Interviewer: The target is a TIGR03757 family integrating conjugative element protein from Halieaceae: MRSVLHRLFLLLYIAPAHGFEVTVFTAEDLPPLRGLEHATAVYTLGDTRMPLARLTFANPGDTEQAKREALDRLSSPTGRAVLAAVRDKATAAAMAQLLQIERLPAVLVSPGYVVYGIYDVAEALRKVEAYRATR

The starting design is a 71-residue minibinder: MRLSVDGVLEYIRRRSRRDLGVRPATARQRRAIRENRAELRRIHREFFRLELSKRYFPGITRIMVSFILGE

Predicted starting complex, target first:
Amino acid sequence: MRSVLHRLFLLLYIAPAHGFEVTVFTAEDLPPLRGLEHATAVYTLGDTRMPLARLTFANPGDTEQAKREALDRLSSPTGRAVLAAVRDKATAAAMAQLLQIERLPAVLVSPGYVVYGIYDVAEALRKVEAYRATR
Amino acid sequence: MRLSVDGVLEYIRRRSRRDLGVRPATARQRRAIRENRAELRRIHREFFRLELSKRYFPGITRIMVSFILGE
């Protein structure tokens, strides 16, 4: 199979393709998608309550002692893992809202197309190409 | 409009039964795809503040937001 050679020729003959970006939106409770290697970014929406449940503070409150103890807790490996999970979920939600994602899963093919309800990214890309051919 | 992380997911789930397949991007989607990072950072910050303030006092919330944003 000569697909690598064809990709190299395409890259050599096309100006930098700043608009060719594949962004996937999914959720933790959806079936796994196939073909994620084709995506330049993957945003997974999920529930922040579960990671935050792992993060409790022995001295809750707004005193200086409570803030110092919270800082120590948040700097721990568990604290950092929880905050990273919350950050990733918040990023996914913000991106989905900003980009007006209306269905999951979604494959956003920048700059001009969105594909809803397809669990194989390669299939989603093929359908975009077929759609473009009819335009 | 609500900027809750969990609220966005629930909204999308309620609507996910319609309109499958390929669609051209809307004008708003095309603009948002080109968007500047400042707009995303603003929305991102508000999501963190909303989610964390439900559970923690203001001082702790500010510390957590600072850690998450790398500030």

Where does it sit?

Designer: Its three helices lie against a largely nonpolar, helical surface of the target, and a short binder strand pairs with the target strand around Val114. Every structure and outcome here is a model's prediction, plausible but untested by experiment.

Interviewer: What does mutating the binder's arginine 30 to leucine do?

Designer: Predicted affinity is about the same. In this loop, arginine only grazes the target's Pro111 and leucine only grazes its Gly112, so there seems little to gain or lose. The starting design stays.

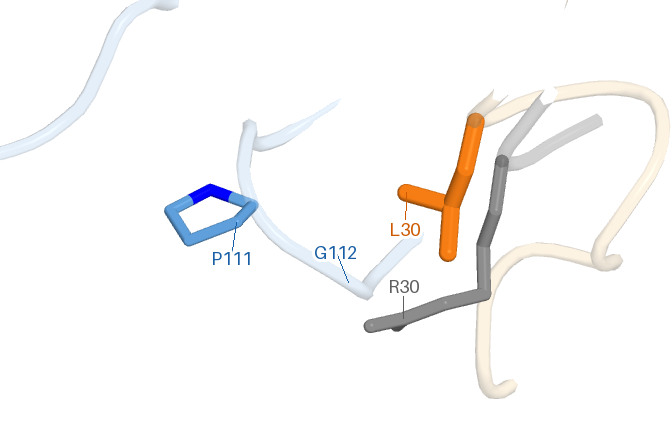
Arginine 30 to leucine, with the old side chain gray, the new one orange, and target Pro111 and Gly112 blue. Dashes in these pictures mark polar contacts in a single prediction; the discussion ignores those that don't recur across predictions.

Interviewer: What about aspartate 19 to proline together with phenylalanine 67 to leucine?

Designer: Predicted binding is stronger, making this the best design so far. Either residue at loop position 19 just brushes target Arg103 and Tyr116. In the third helix, Leu67 keeps the ring's contacts with target Leu71, Leu74 and Leu83 but drops Ser75. Binder Arg18 also gains a salt bridge to target Glu102. Proline may steady the loop, or leucine may fit better, but their effects can't be separated.

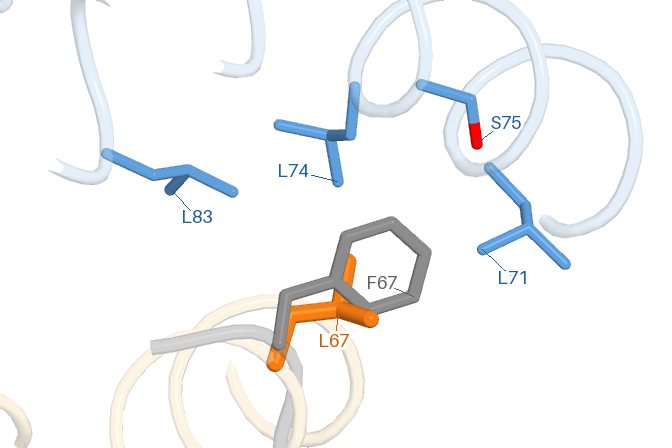
Phenylalanine 67 to leucine, with target Leu71, Leu74, Ser75 and Leu83.

Interviewer: And phenylalanine 48 to leucine with phenylalanine 57 to glycine?

Designer: Predicted affinity is higher, and both are carried forward. In the second helix, Phe48 lies against target Val86, Arg87 and Ala90, while leucine keeps only Ala90. In the following loop, glycine gives up the ring's contacts with target Pro60, Gly61 and Asp62. Meanwhile, binder His44, Ile63 and Ile68 gain contacts. Less bulk may let the helices settle, though neither mutation can take the credit alone.

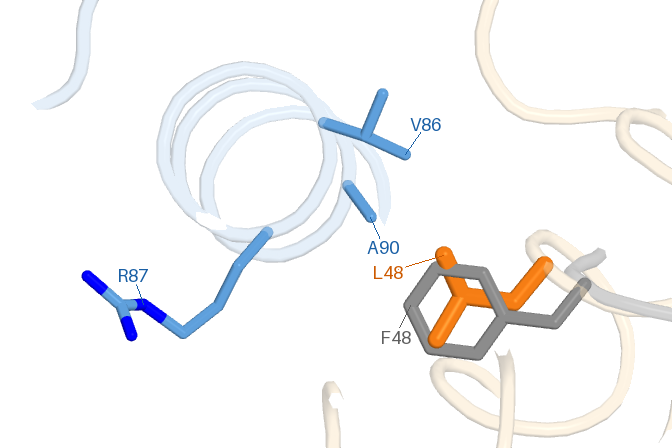
Phenylalanine 48 to leucine, with target Val86, Arg87 and Ala90.

Interviewer: How does valine 22 to glutamate fare?

Designer: It lowers predicted affinity, so valine stays. From the binder's strand, valine nestles among target Tyr113, Val115, Lys127, Val128 and Tyr131. Glutamate manages only a faint contact with Lys127. This mostly hydrophobic pocket probably suits a compact nonpolar side chain better than a charge that is costly to bury.

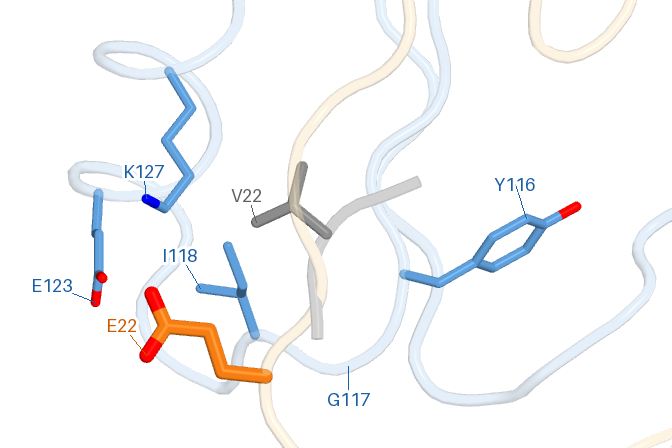
Valine 22 to glutamate, with the old binder laid onto the new pose, beside target Tyr116, Ile118, Glu123 and Lys127.

Interviewer: What does arginine 30 to leucine do in the best design so far?

Designer: Predicted binding hardly changes, and the mutation is left out. Arginine now rests against target Pro111 and Gly112, while leucine only skims them, suggesting those contacts are worth little.

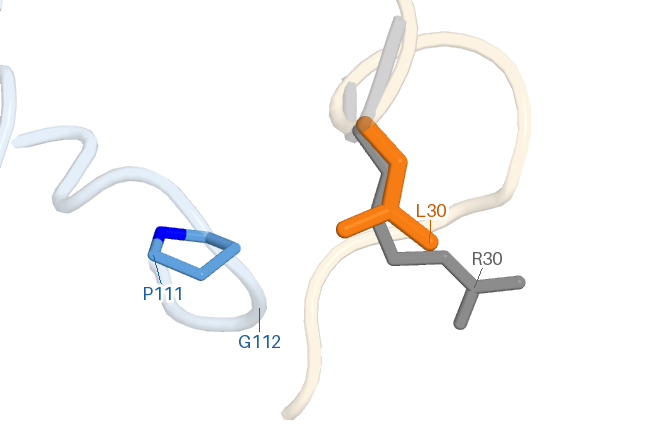
Arginine 30 to leucine, beside target Pro111 and Gly112.

Interviewer: And arginine 30 to valine?

Designer: Again predicted affinity is level, so arginine remains. Valine makes no consistent contact with the target, which supports reading this position as peripheral.

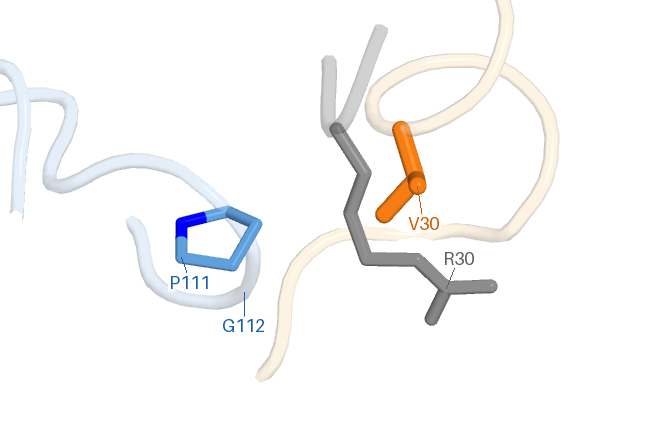
Arginine 30 to valine, with target Pro111 and Gly112.

Interviewer: The next step is arginine 28 to threonine. What happens?

Designer: Predicted binding is about as strong, and threonine isn't kept. This loop arginine touches target Leu98 and Gln100 and hydrogen bonds to the Leu98 backbone. Threonine retains only Gln100, but binder Gln29 gains a hydrogen bond to that residue's backbone, which may compensate.

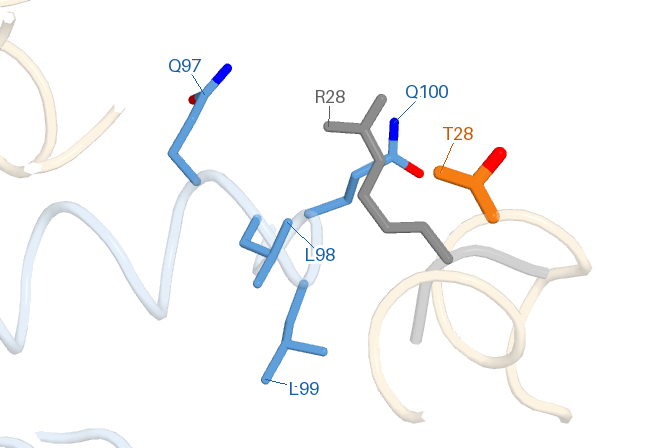
Arginine 28 to threonine, with target Gln97 through Gln100.

Interviewer: What about arginine 23 to tryptophan plus arginine 55 to isoleucine?

Designer: The pair leaves predicted affinity much the same and isn't adopted. Tryptophan preserves the strand's backbone hydrogen bond with target Val114 and its contact with Tyr116. In the second helix, isoleucine meets target Leu52 as arginine does. Both replacements appear to do the existing jobs.

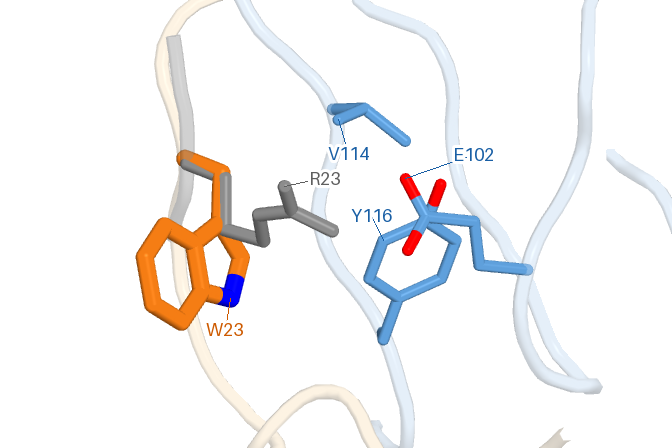
Arginine 23 to tryptophan, with target Glu102, Val114 and Tyr116.

Interviewer: And alanine 25 to glutamine?

Designer: There is no real change in predicted binding, so alanine stays. Just past the binder's strand, it shares a backbone hydrogen bond with target Gly112 and touches Tyr113. Glutamine keeps these, reaches target Leu108, and adds hydrogen bonds to Ser110 and the nearby backbone. The extra contacts bring no evident benefit, perhaps because they only replace bonds to water.

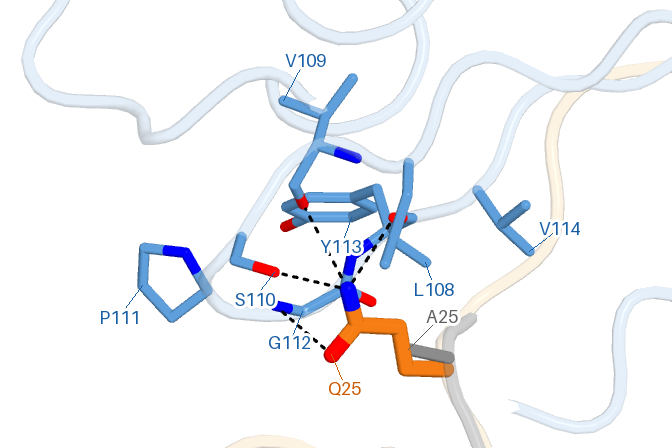
Alanine 25 to glutamine, with target Leu108 through Val114.

Interviewer: How about arginine 28 to tryptophan?

Designer: Predicted affinity holds steady, and the design is unchanged. Tryptophan keeps the hydrogen bond to the target's Leu98 backbone and the contact with Gln100, though it no longer lies against Leu98. A large ring seems to be tolerated.

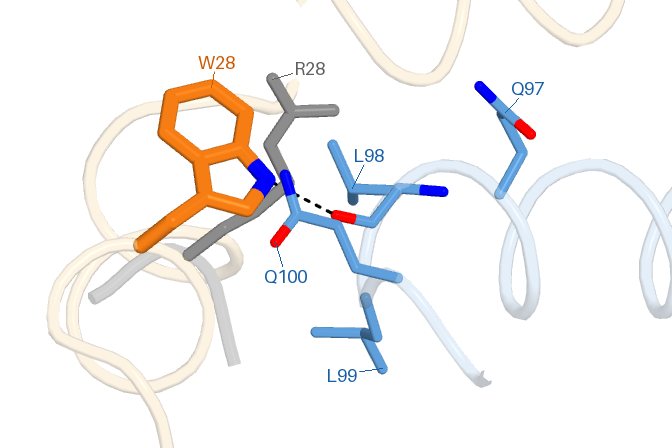
Arginine 28 to tryptophan, with target Gln97 through Gln100.

Interviewer: What follows from arginine 17 to lysine with leucine 52 to glycine?

Designer: Predicted binding is far weaker, and both are dropped. Beforehand, the binder's loop residue Arg17 only brushes target Arg103, while binder Leu52 leans on the target's own Leu52. Afterward the binder can't be placed reliably, so there are no new contacts to read. Glycine removes a nonpolar side chain and may destabilize the second helix, but the lysine could contribute too.

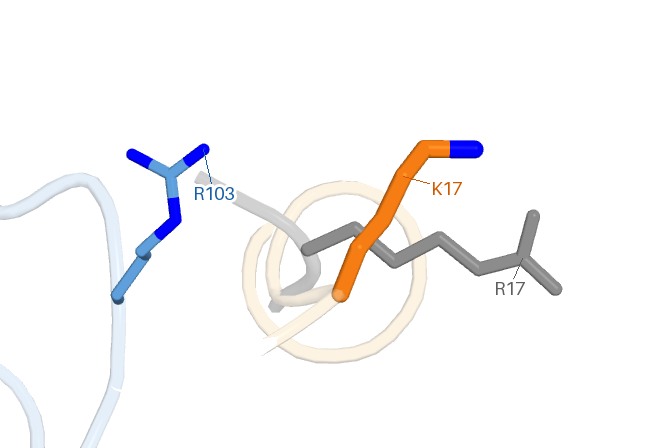
Arginine 17 to lysine, with target Arg103.

Interviewer: And arginine 55 to phenylalanine?

Designer: It makes little difference to predicted affinity and isn't kept. The ring retains target Leu52 and adds Arg49, but binder Asp6 loses its hydrogen bonds to target Thr48. The gains and losses may cancel.

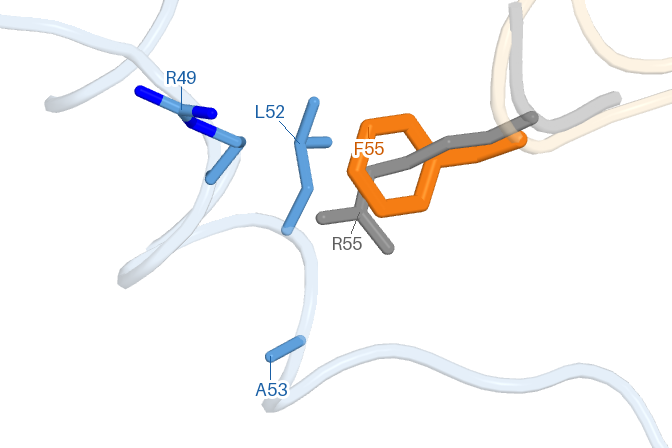
Arginine 55 to phenylalanine, with target Arg49, Leu52 and Ala53.

Interviewer: What does methionine 64 to leucine do?

Designer: Predicted affinity is lower, so methionine stays. From the third helix it spans target Leu55, Phe57, Leu74 and Leu83, whereas leucine reaches only Leu74. Both side chains are hydrophobic, so shape is the likely reason: a long, flexible chain can follow a pocket that a branched one can't.

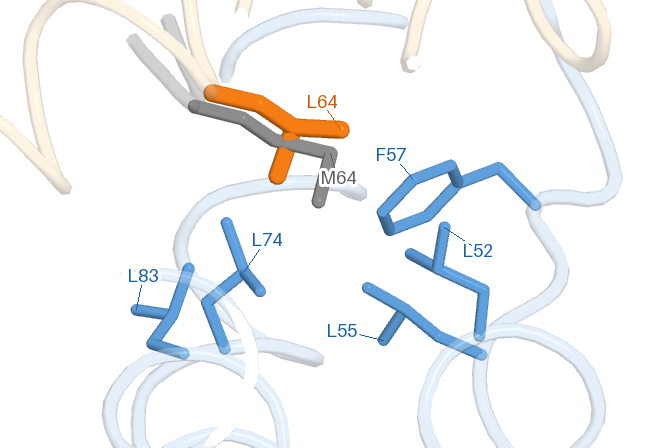
Methionine 64 to leucine, with target Leu52, Leu55, Phe57, Leu74 and Leu83.

Interviewer: The next step is arginine 28 to phenylalanine. How does it compare?

Designer: Predicted binding is stronger, and this becomes the best design so far. Phenylalanine keeps target Gln100 and gives up Leu98. Binder Arg18 gains contact with target Arg103, and binder Gln29 reaches target Val114 and bonds to the Gln100 backbone. Threonine also allows that bond, and tryptophan is also aromatic, so neither feature alone explains the gain. This particular ring may simply let its neighbors sit better.

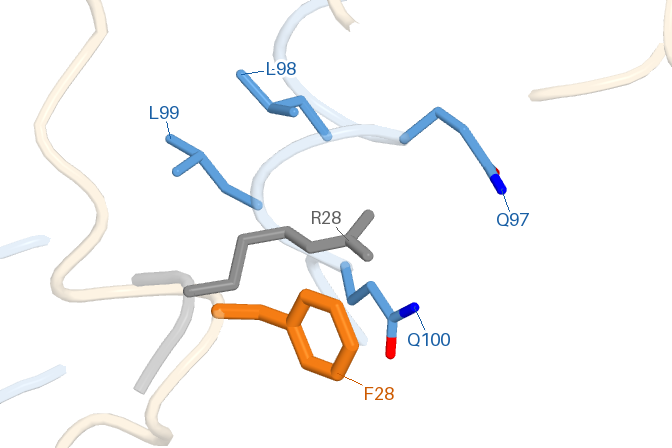
Arginine 28 to phenylalanine, with target Gln97 through Gln100.

Interviewer: And alanine 25 to glutamate?

Designer: That weakens predicted binding, and alanine is retained. Glutamate keeps the backbone pairing with target Gly112 and adds a hydrogen bond there, but loses Tyr113, while binder Gln29 loses target Val114. Since the similarly sized glutamine is tolerated in an earlier design, the charge may be the difficulty.

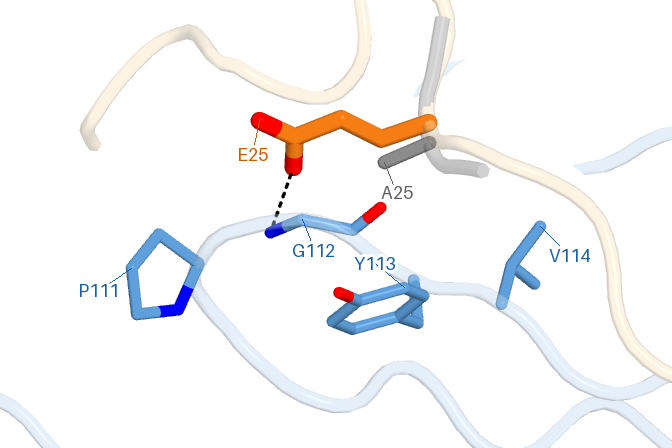
Alanine 25 to glutamate, with target Pro111, Gly112, Tyr113 and Val114.

Interviewer: What about phenylalanine 47 to asparagine?

Designer: Predicted affinity is far higher, and the mutation is carried forward. In the second helix, phenylalanine presses against target Ala93, Ala94 and Gln97. Asparagine trades those contacts for a hydrogen bond to Gln97. Binder Val8 now touches that glutamine too, and the backbone of binder Ile68 bonds to target Arg87. A plausible reading is that the ring crowds the target helix, while a small amide fits and gives the glutamine a polar partner.

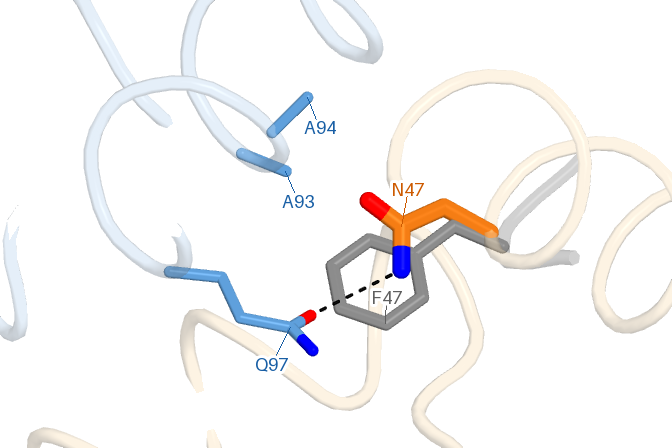
Phenylalanine 47 to asparagine, with target Ala93, Ala94 and Gln97.

Interviewer: How does leucine 67 to alanine fare?

Designer: Predicted binding is essentially unchanged, so leucine stays. It lies against target Leu74 and Leu83, while alanine only grazes Leu83. Either that packing matters little, or a new contact between binder Leu3 and target Gln97 offsets the loss.

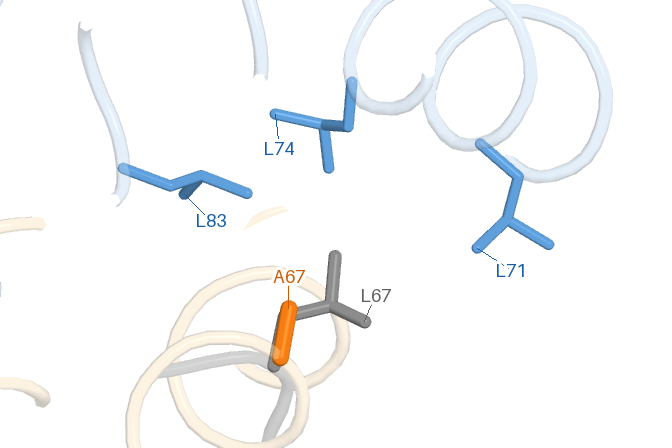
Leucine 67 to alanine, with target Leu71, Leu74 and Leu83.

Interviewer: And isoleucine 12 to methionine with alanine 25 to tyrosine?

Designer: Together they give lower predicted affinity, and neither is kept. In the first helix, methionine retains target Leu104 but exchanges Arg103 for Ala96 and Ile101. Tyrosine keeps alanine's contacts and adds target Leu108, Val114 and a bond to the Leu99 backbone. However, binder Gln29 loses its hydrogen bonds to target Gln100 and Tyr116. Tyrosine may displace that glutamine, though this step isolates neither mutation.

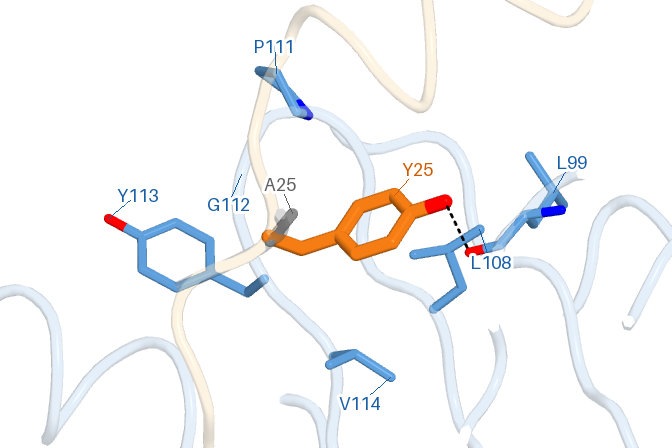
Alanine 25 to tyrosine, with target Leu99, Leu108, Gly112, Tyr113 and Val114.

Interviewer: What about arginine 15 to histidine with isoleucine 68 to glutamine?

Designer: Predicted affinity is comparable, and the pair isn't adopted. Either residue at 15, in the first helix, just skims target Glu102. In the third helix, Ile68 touches target Leu83, Val86 and Arg87, while glutamine rests on Arg87 and bonds to the Leu83 and Arg87 backbones. Polar contacts may be standing in for nonpolar ones.

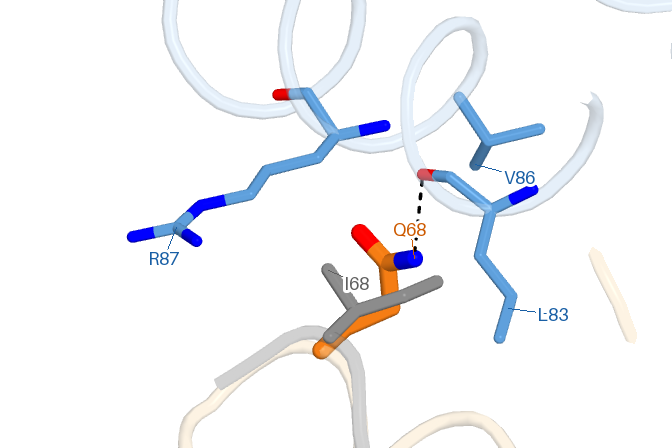
Isoleucine 68 to glutamine, with target Leu83, Val86 and Arg87.

Interviewer: Which design is best overall?

Designer: It is this one: MRLSVDGVLEYIRRRSRRPLGVRPATAFQRRAIRENRAELRRIHRENLRLELSKRYGPGITRIMVSLILGE

It carries aspartate 19 to proline, arginine 28 to phenylalanine, phenylalanine 47 to asparagine, phenylalanine 48 to leucine, phenylalanine 57 to glycine and phenylalanine 67 to leucine. Its predicted binding is far stronger than the starting design's, and its interface is modelled with confidence.

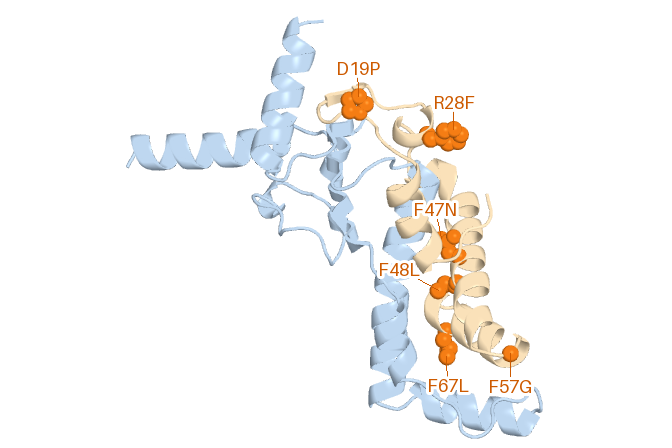
The whole final complex, with the target pale blue, the binder pale orange, and side chains that differ from the start as orange spheres.

Interviewer: So what does this target want from a binder?

Designer: The predictions favor nonpolar side chains shaped to their pockets: a compact valine at binder position 22, against target Val115, Val128 and Tyr131, and a flexible methionine at 64, among target Leu55, Phe57, Leu74 and Leu83. They favor a small polar asparagine at 47, facing target Gln97, and phenylalanine at 28, beside target Gln100. Backbone pairing with target Gly112, Val114 and Tyr116 appears to anchor the strand region, where alanine is enough at binder position 25. Binder positions 30, 55 and 67 look more forgiving.

The predictions argue against glutamate at 22 or 25, leucine at 64 and phenylalanine at 47. Lysine 17 with glycine 52, and methionine 12 with tyrosine 25, are disfavored as pairs, while proline 19 with leucine 67, and leucine 48 with glycine 57, are favored as pairs. Across this surface, a side chain's fit seems to matter more than how much of the target it touches.